# Fitting a nanobody to a mycobacterial STAS domain

The starting design is a nanobody with no reliably predicted position on its target, a STAS domain-containing protein from Mycobacteriaceae. All structures and outcomes here are computed rather than measured, with each replacement judged from the predicted interface.

Target sequence: MTAVHYADRLRPVRSIETTVVDCAGARVSAHIRGPATVLVVEGDIDICNADRLIAAIRRLNQPGTPFVLDLRAVDFMAVSGFRELLAFADECNQGRVAWHVVAGSALRPLLKVFADHHLPVVGLTGAAAGSG

Starting nanobody: QVQLQESGGGLVQAGGSLRLSCAVSGITSNNYILYWYRQAPGKQRELVAIIDSGGYTNYADSAKGRFTISRDNTKNTVYLQMDNLKPEDTAVYYCNALYGVDFYWGQGTQVTVSS

Predicted structure:
Amino acid sequence: MTAVHYADRLRPVRSIETTVVDCAGARVSAHIRGPATVLVVEGDIDICNADRLIAAIRRLNQPGTPFVLDLRAVDFMAVSGFRELLAFADECNQGRVAWHVVAGSALRPLLKVFADHHLPVVGLTGAAAGSG
Amino acid sequence: QVQLQESGGGLVQAGGSLRLSCAVSGITSNNYILYWYRQAPGKQRELVAIIDSGGYTNYADSAKGRFTISRDNTKNTVYLQMDNLKPEDTAVYYCNALYGVDFYWGQGTQVTVSS
């Protein structure tokens, strides 16, 4: 890997956007941020679209590249969607990829209910540390 | 606010060892990715090592077998143990953290390896 200055690699204007619209409507977009990719998910995640949404995330995730899954714009997440996310997380944790999840209001209640999850959840500046 | 403070740099003879520390404040969890970078005089900044919250590590080829990245979650500190140092390792070493969607940089610590 060629060493670069952080500012030279950060490109907030360019993004690759893939919309996975199922019965509930959701969208994934990729934003390159220096050594990592930020995958932003918007909309709802339910049984009708969870597998397609996770497949889109896999397609946008470059092998060996650290990534952030930003779920702050997810309005609703069904338990079935959360289970698909956990399965994806197990794959990532075993596959030598560095990654985080940024939780939003839809994900946080599920984290409390399923306290034994293995999601690498991060908080934002000023947010209380969320267990789990 | 998130702040990173490197320490542990200095002057060392070739073949010697140093341990760099990156103290992370302003984050109450250990859910961040931490990178060590270095920049030698006249060269571009290069990645040295990565550690994530789950303990995954990866190293640049130049660091493999000689450097070890680790973290102490009770102190919210990430370390870079550097063994068998060579003059080519002379550089300013920076820690860099990805937390949420933002990157945070330390100020750097100088490592000088004399022959």

Residues are numbered sequentially along each chain, not by an antibody scheme. Replacements are always in the binder, and each candidate is built on and compared with the best design so far.

## CDR1 and the neighbouring loops

How does the starting design respond to I33Y/N58R, in CDR1 and CDR2?

Result: The candidate ranks worse and is dropped. It adds an aromatic ring to one loop and a positive charge to the other, but neither design docks convincingly, so contacts cannot explain the difference.

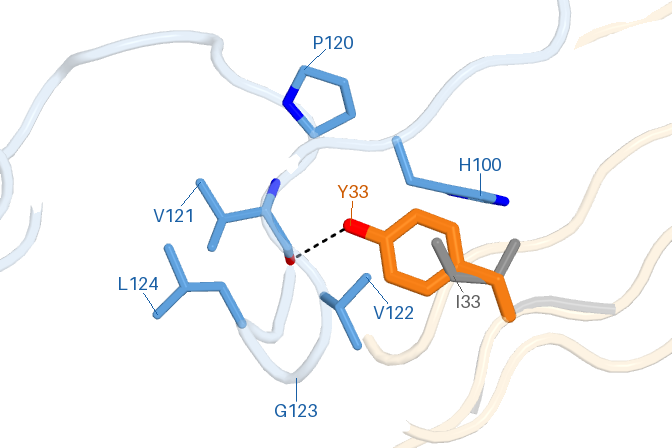
I33Y near target H100 and P120 to L124, with the old binder laid onto the new pose, the old side chain gray, the new one orange and target residues blue. The close-ups each come from a single predicted structure, whose polar contacts are dashed; the text counts only contacts that most of the models share.

What about N31W/L98E, in CDR1 and CDR3?

Result: Predicted affinity decreases, and the starting design stays. A small amide becomes a bulky ring and a hydrophobic side chain becomes acidic. The binder's placement remains too uncertain to assign a cause.

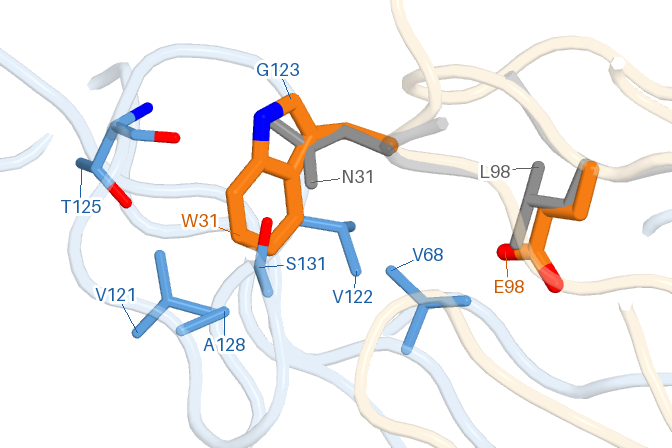
N31W/L98E near target V68, V121, V122 and G123, with the old binder laid onto the new pose.

## CDR3 along the target's strands

What does G100I do in CDR3?

Result: The modelled interface improves, and G100I is carried forward. The nanobody now has a defined pose, in which the backbone of I100 hydrogen-bonds to target H100 and the residue rests against target V102. Isoleucine offers a hydrophobic surface to that valine and is less flexible than glycine, either of which may help settle the loop.

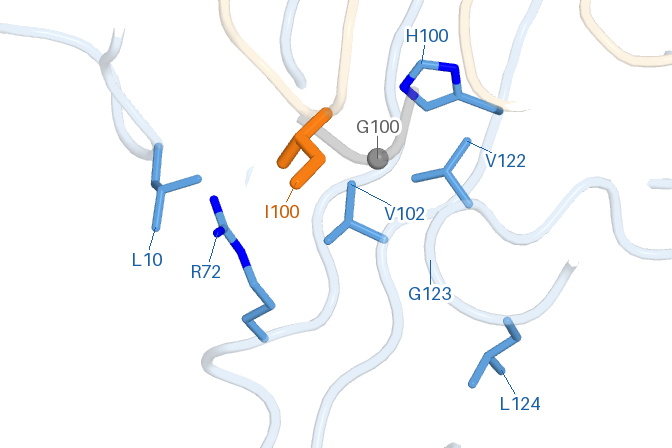
G100I among target R72, H100, V102 and V122.

Further along CDR3, how does D102N/F103Y fare?

Result: This candidate is expected to be a weaker binder and is set aside. Binder D102 grazes target D8, whereas N102 has no consistent partner. Binder F103 lies against target R33, P35 and A36; Y103 gains a hydrogen bond to the R33 backbone but leaves P35. The nanobody also moves, breaking the bond from its N31 to the backbone of target G123. These losses may outweigh the new bond.

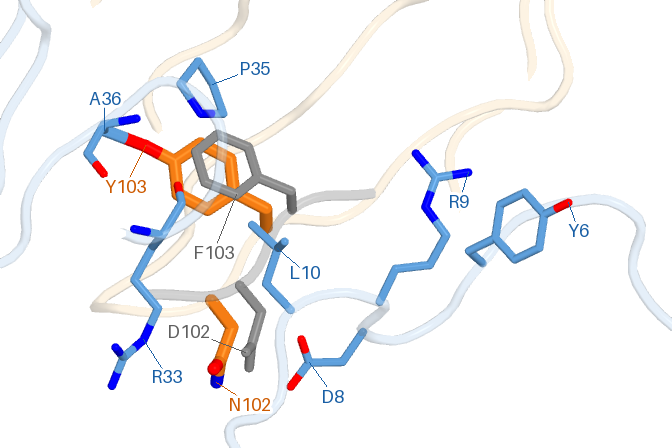
D102N/F103Y beside target D8, R33, P35 and A36.

## The CDR2 side

What follows from Y56T in CDR2?

Result: Predicted affinity decreases sharply, so Y56 stays. The tyrosine lies against R96 in a target loop, and with threonine the nanobody has no dependable placement. A broad ring can cover much of an arginine side chain, which a short, branched residue probably cannot.

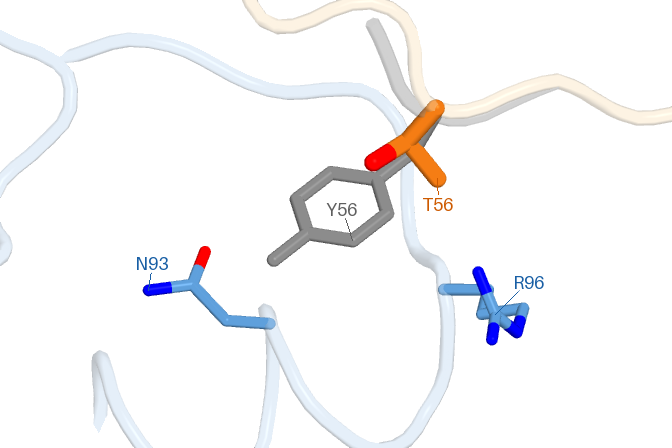
Y56T near target N93 and R96, with the variant laid onto the earlier design's pose.

D52N removes a charge while keeping nearly the same shape. What is the effect?

Result: The candidate ranks worse and is not kept. Binder D52 sits against target A98, while N52 only brushes target W99. The pose changes, again costing the bond from binder N31 to the target G123 backbone. Simply neutralizing this position does not appear to help.

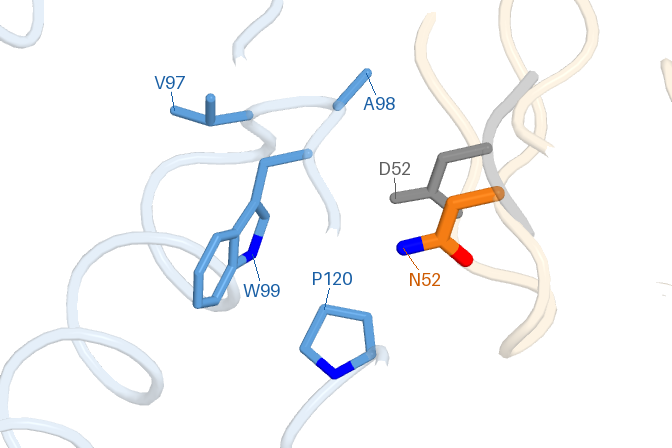
D52N beside target V97, A98, W99 and P120.

How does the adjacent replacement S53E compare?

Result: It is predicted to destabilize the complex greatly and is discarded. Binder S53 makes only glancing contact with target P120, yet glutamate leaves the docking unresolved. A longer, charged side chain may be hard to accommodate here, though so faint a contact explains little.

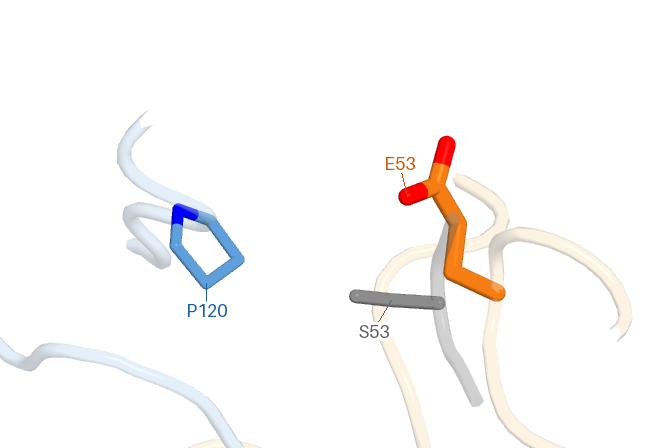
S53E next to target P120.

## Across the three loops

What happens with I33L/D102Y, in CDR1 and CDR3?

Result: The modelled interface deteriorates badly, and both replacements are left behind. Binder I33 nestles against target A98, W99 and H100, while binder D102 just reaches target D8; the candidate has no trustworthy pose. Leucine's different branching could spoil the fit, or tyrosine could be too bulky, but the pair does not separate these possibilities.

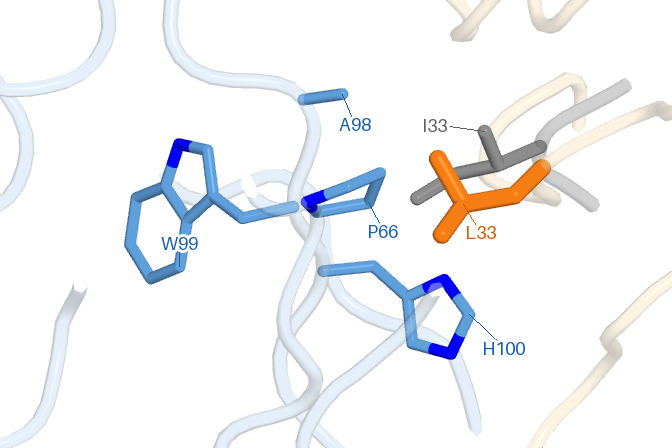
I33L among target P66, A98, W99 and H100.

Where does D52G/F103H, in CDR2 and CDR3, rank?

Result: It ranks far better, and both replacements join G100I in the best design so far. Binder G52 only skims target A98, and H103 trades phenylalanine's packing for a hydrogen bond to the backbone of target R33. In the adjusted pose, binder N31 meets target P120 and bonds to the backbone of V121 instead of G123, while binder Y99 reaches target V122. Binder I33 and L98 both lose contact with target H100.

Removing the aspartate side chain may give the nanobody room to reseat, although neither replacement can be credited alone. The bond to R33 is unlikely to be the whole explanation, since binder Y103 also makes one.

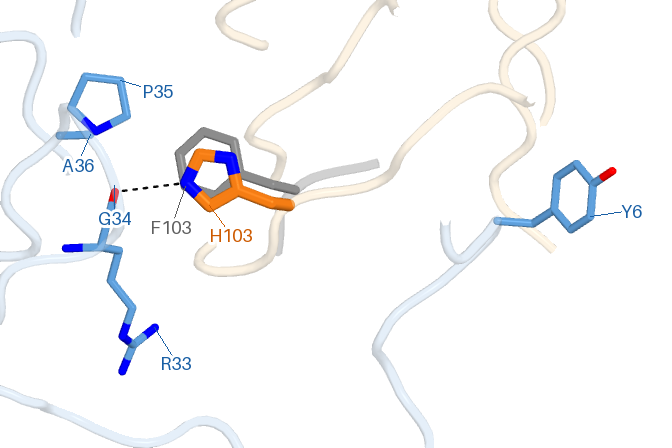
F103H beside target Y6, R33, G34, P35 and A36.

On this background, what does I50Q do in CDR2?

Result: A weaker binder is expected, so I50 remains. Both side chains lie against target P66, leaving no clear explanation in the contacts. Proline's nonpolar ring may simply suit isoleucine better than a polar amide.

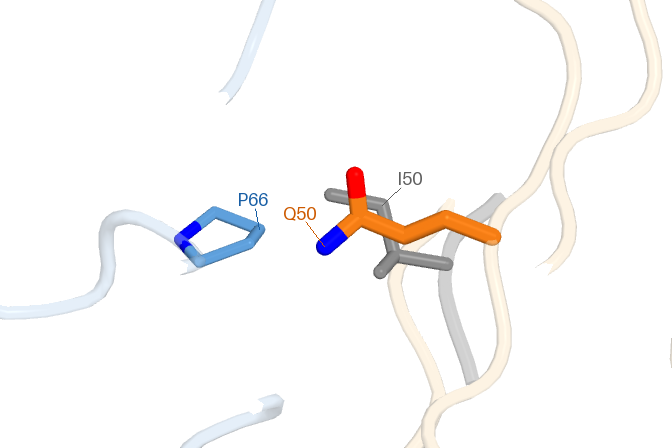
I50Q next to target P66.

G52D/I100G restores two starting residues while retaining binder H103. How does it fare?

Result: Predicted affinity decreases steeply, and the reversal is rejected. Binder G52 lightly touches target A98, and binder I100 bonds to target H100 while contacting V102 and V122. With both replaced, no clear binding mode remains. This candidate is the starting design plus F103H, so that histidine alone does not secure a pose.

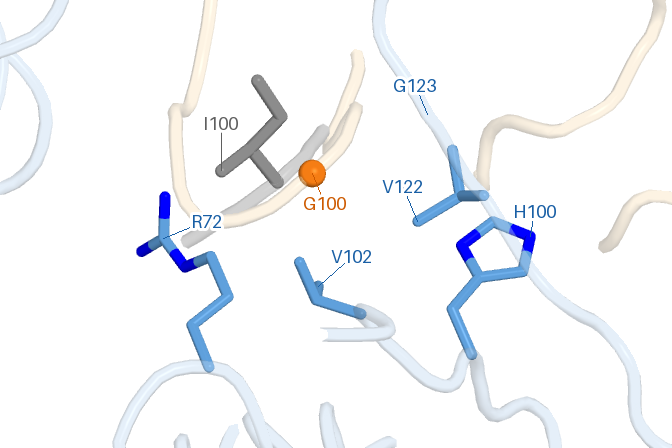
I100G among target R72, H100, V102, V122 and G123.

## CDR3 and the surrounding contacts

What is the effect of V101S/Y104H in CDR3?

Result: The pair is predicted to destabilize the complex and is dropped. Like valine, S101 bonds through its backbone to target R33 and contacts V38, and it adds a hydrogen bond to target R72. However, H104 loses the tyrosine's contact with target R9, and the binder moves. The extra bond may not repay the reduced nonpolar surface.

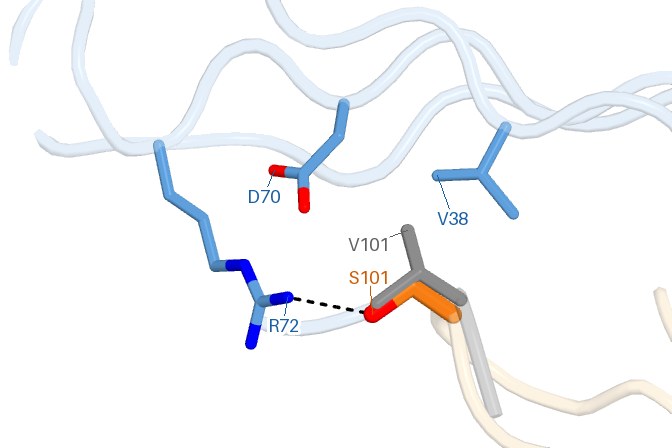
V101S near target V38, D70 and R72, with the old binder laid onto the new pose.

How does Y56E/I100P, in CDR2 and CDR3, change the picture?

Result: The modelled interface deteriorates, so neither is adopted. Binder E56 keeps target R96 and V97 but loses A98. Binder P100 keeps the backbone bond to target H100 and contact with V102, but loses V122. As the pose shifts, binder I33 regains target H100, while binder N31 and Y99 give up their contacts with target P120 to V122. Loosening the hold on that loop plausibly contributes.

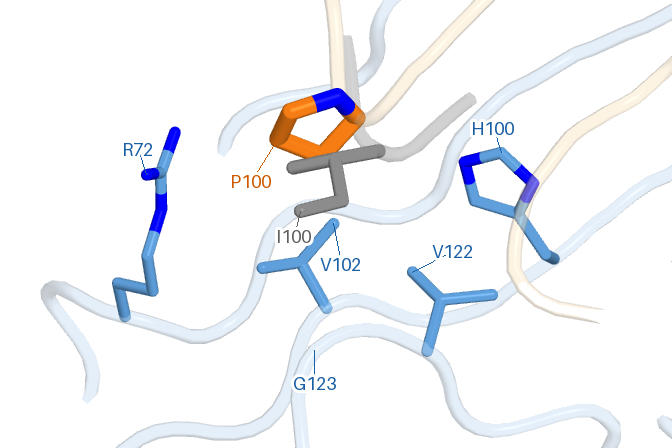
I100P among target R72, H100, V102, V122 and G123.

What comes of Y32S/I100R, in CDR1 and CDR3?

Result: Predicted affinity is about the same, and the best design so far stands. Binder residue 32 is marginal either way, brushing target H100 and, as serine, V122 too. Binder R100 preserves the backbone bond to target H100 and contact with V102, exchanging V122 for packing and a hydrogen bond at the G123 backbone. The altered pose also lets binder S53 bond to the target W99 backbone. Repulsion between the new arginine and nearby target R72 may cancel these gains.

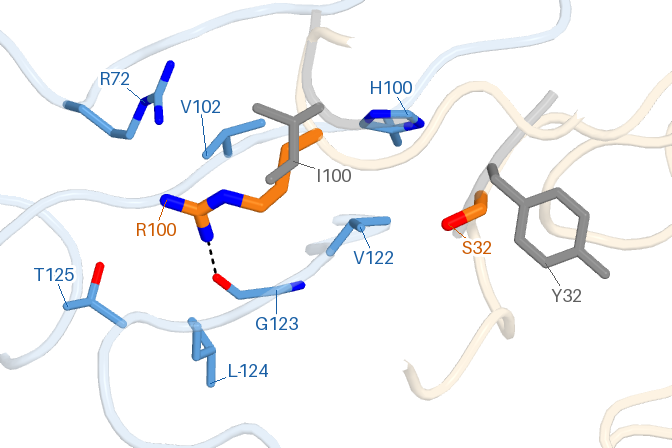
Y32S/I100R near target R72, H100, V102, V122 and G123.

## CDR1 and CDR2

How does S29D/G52A, with one replacement in each of these loops, compare?

Result: Predicted affinity increases, and both are kept. Where binder S29 only grazes target V121 and V122, D29 packs against V122 and hydrogen-bonds to the G123 backbone. Binder A52 makes fuller contact with target A98 than glycine does. With the accompanying movement, binder Y35 bonds to the target P35 backbone, the backbone of binder T57 bonds to target R96, and binder V101 meets target D70. Aspartate is a good acceptor for backbone amides, and alanine's methyl may fill a small gap, but their shares are unknown.

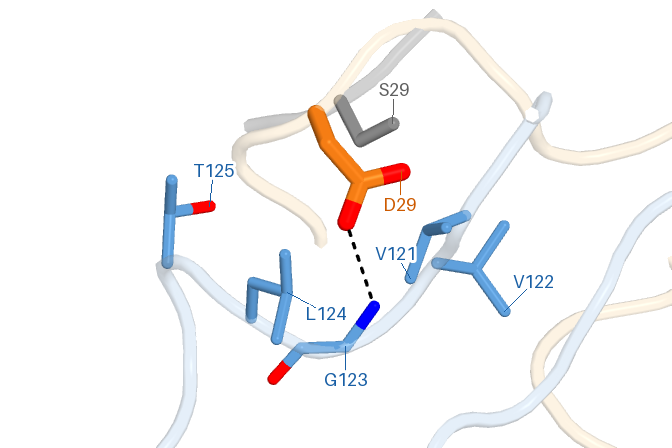
S29D beside target V121 to T125.

## What this target wants from a binder

The best design overall carries S29D/D52A/G100I/F103H. It ranks far better than the start and has a confidently predicted interface.

Final nanobody: QVQLQESGGGLVQAGGSLRLSCAVSGITDNNYILYWYRQAPGKQRELVAIIASGGYTNYADSAKGRFTISRDNTKNTVYLQMDNLKPEDTAVYYCNALYIVDHYWGQGTQVTVSS

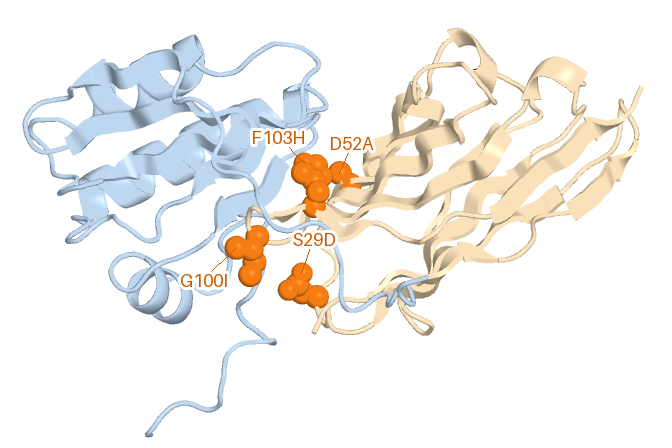
The whole final complex, with the target pale blue, the binder pale orange and side chains that differ from the start as orange spheres.

The predictions favor a CDR3 held to the target's strands by backbone hydrogen bonds and hydrophobic packing: binder I100 at target H100 and V102, and binder V101 at target R33 and V38. Isoleucine at 100 is the only gain traced to a single replacement, though arginine is tolerated alongside Y32S. Target R33 also forms a salt bridge with binder D102 and a hydrogen bond, through its backbone, with binder H103.

In CDR2, they favor a small residue at 52 opposite target A98, a hydrophobic I50 at target P66, and an aromatic Y56 across target R96 to A98. In CDR1, short polar residues at 28, 29 and 31 bond to the target loop from V121 to T125, while hydrophobic I33 covers target A98 and W99.

The clearest replacements to avoid are Y56T and S53E, followed by I50Q and D52N. Glycine at 100 is also disfavored. Proline there, and the replacements tried at binder positions 31, 33, 98, 101, 102 and 104, appear only in pairs that rank worse, so their individual costs remain uncertain.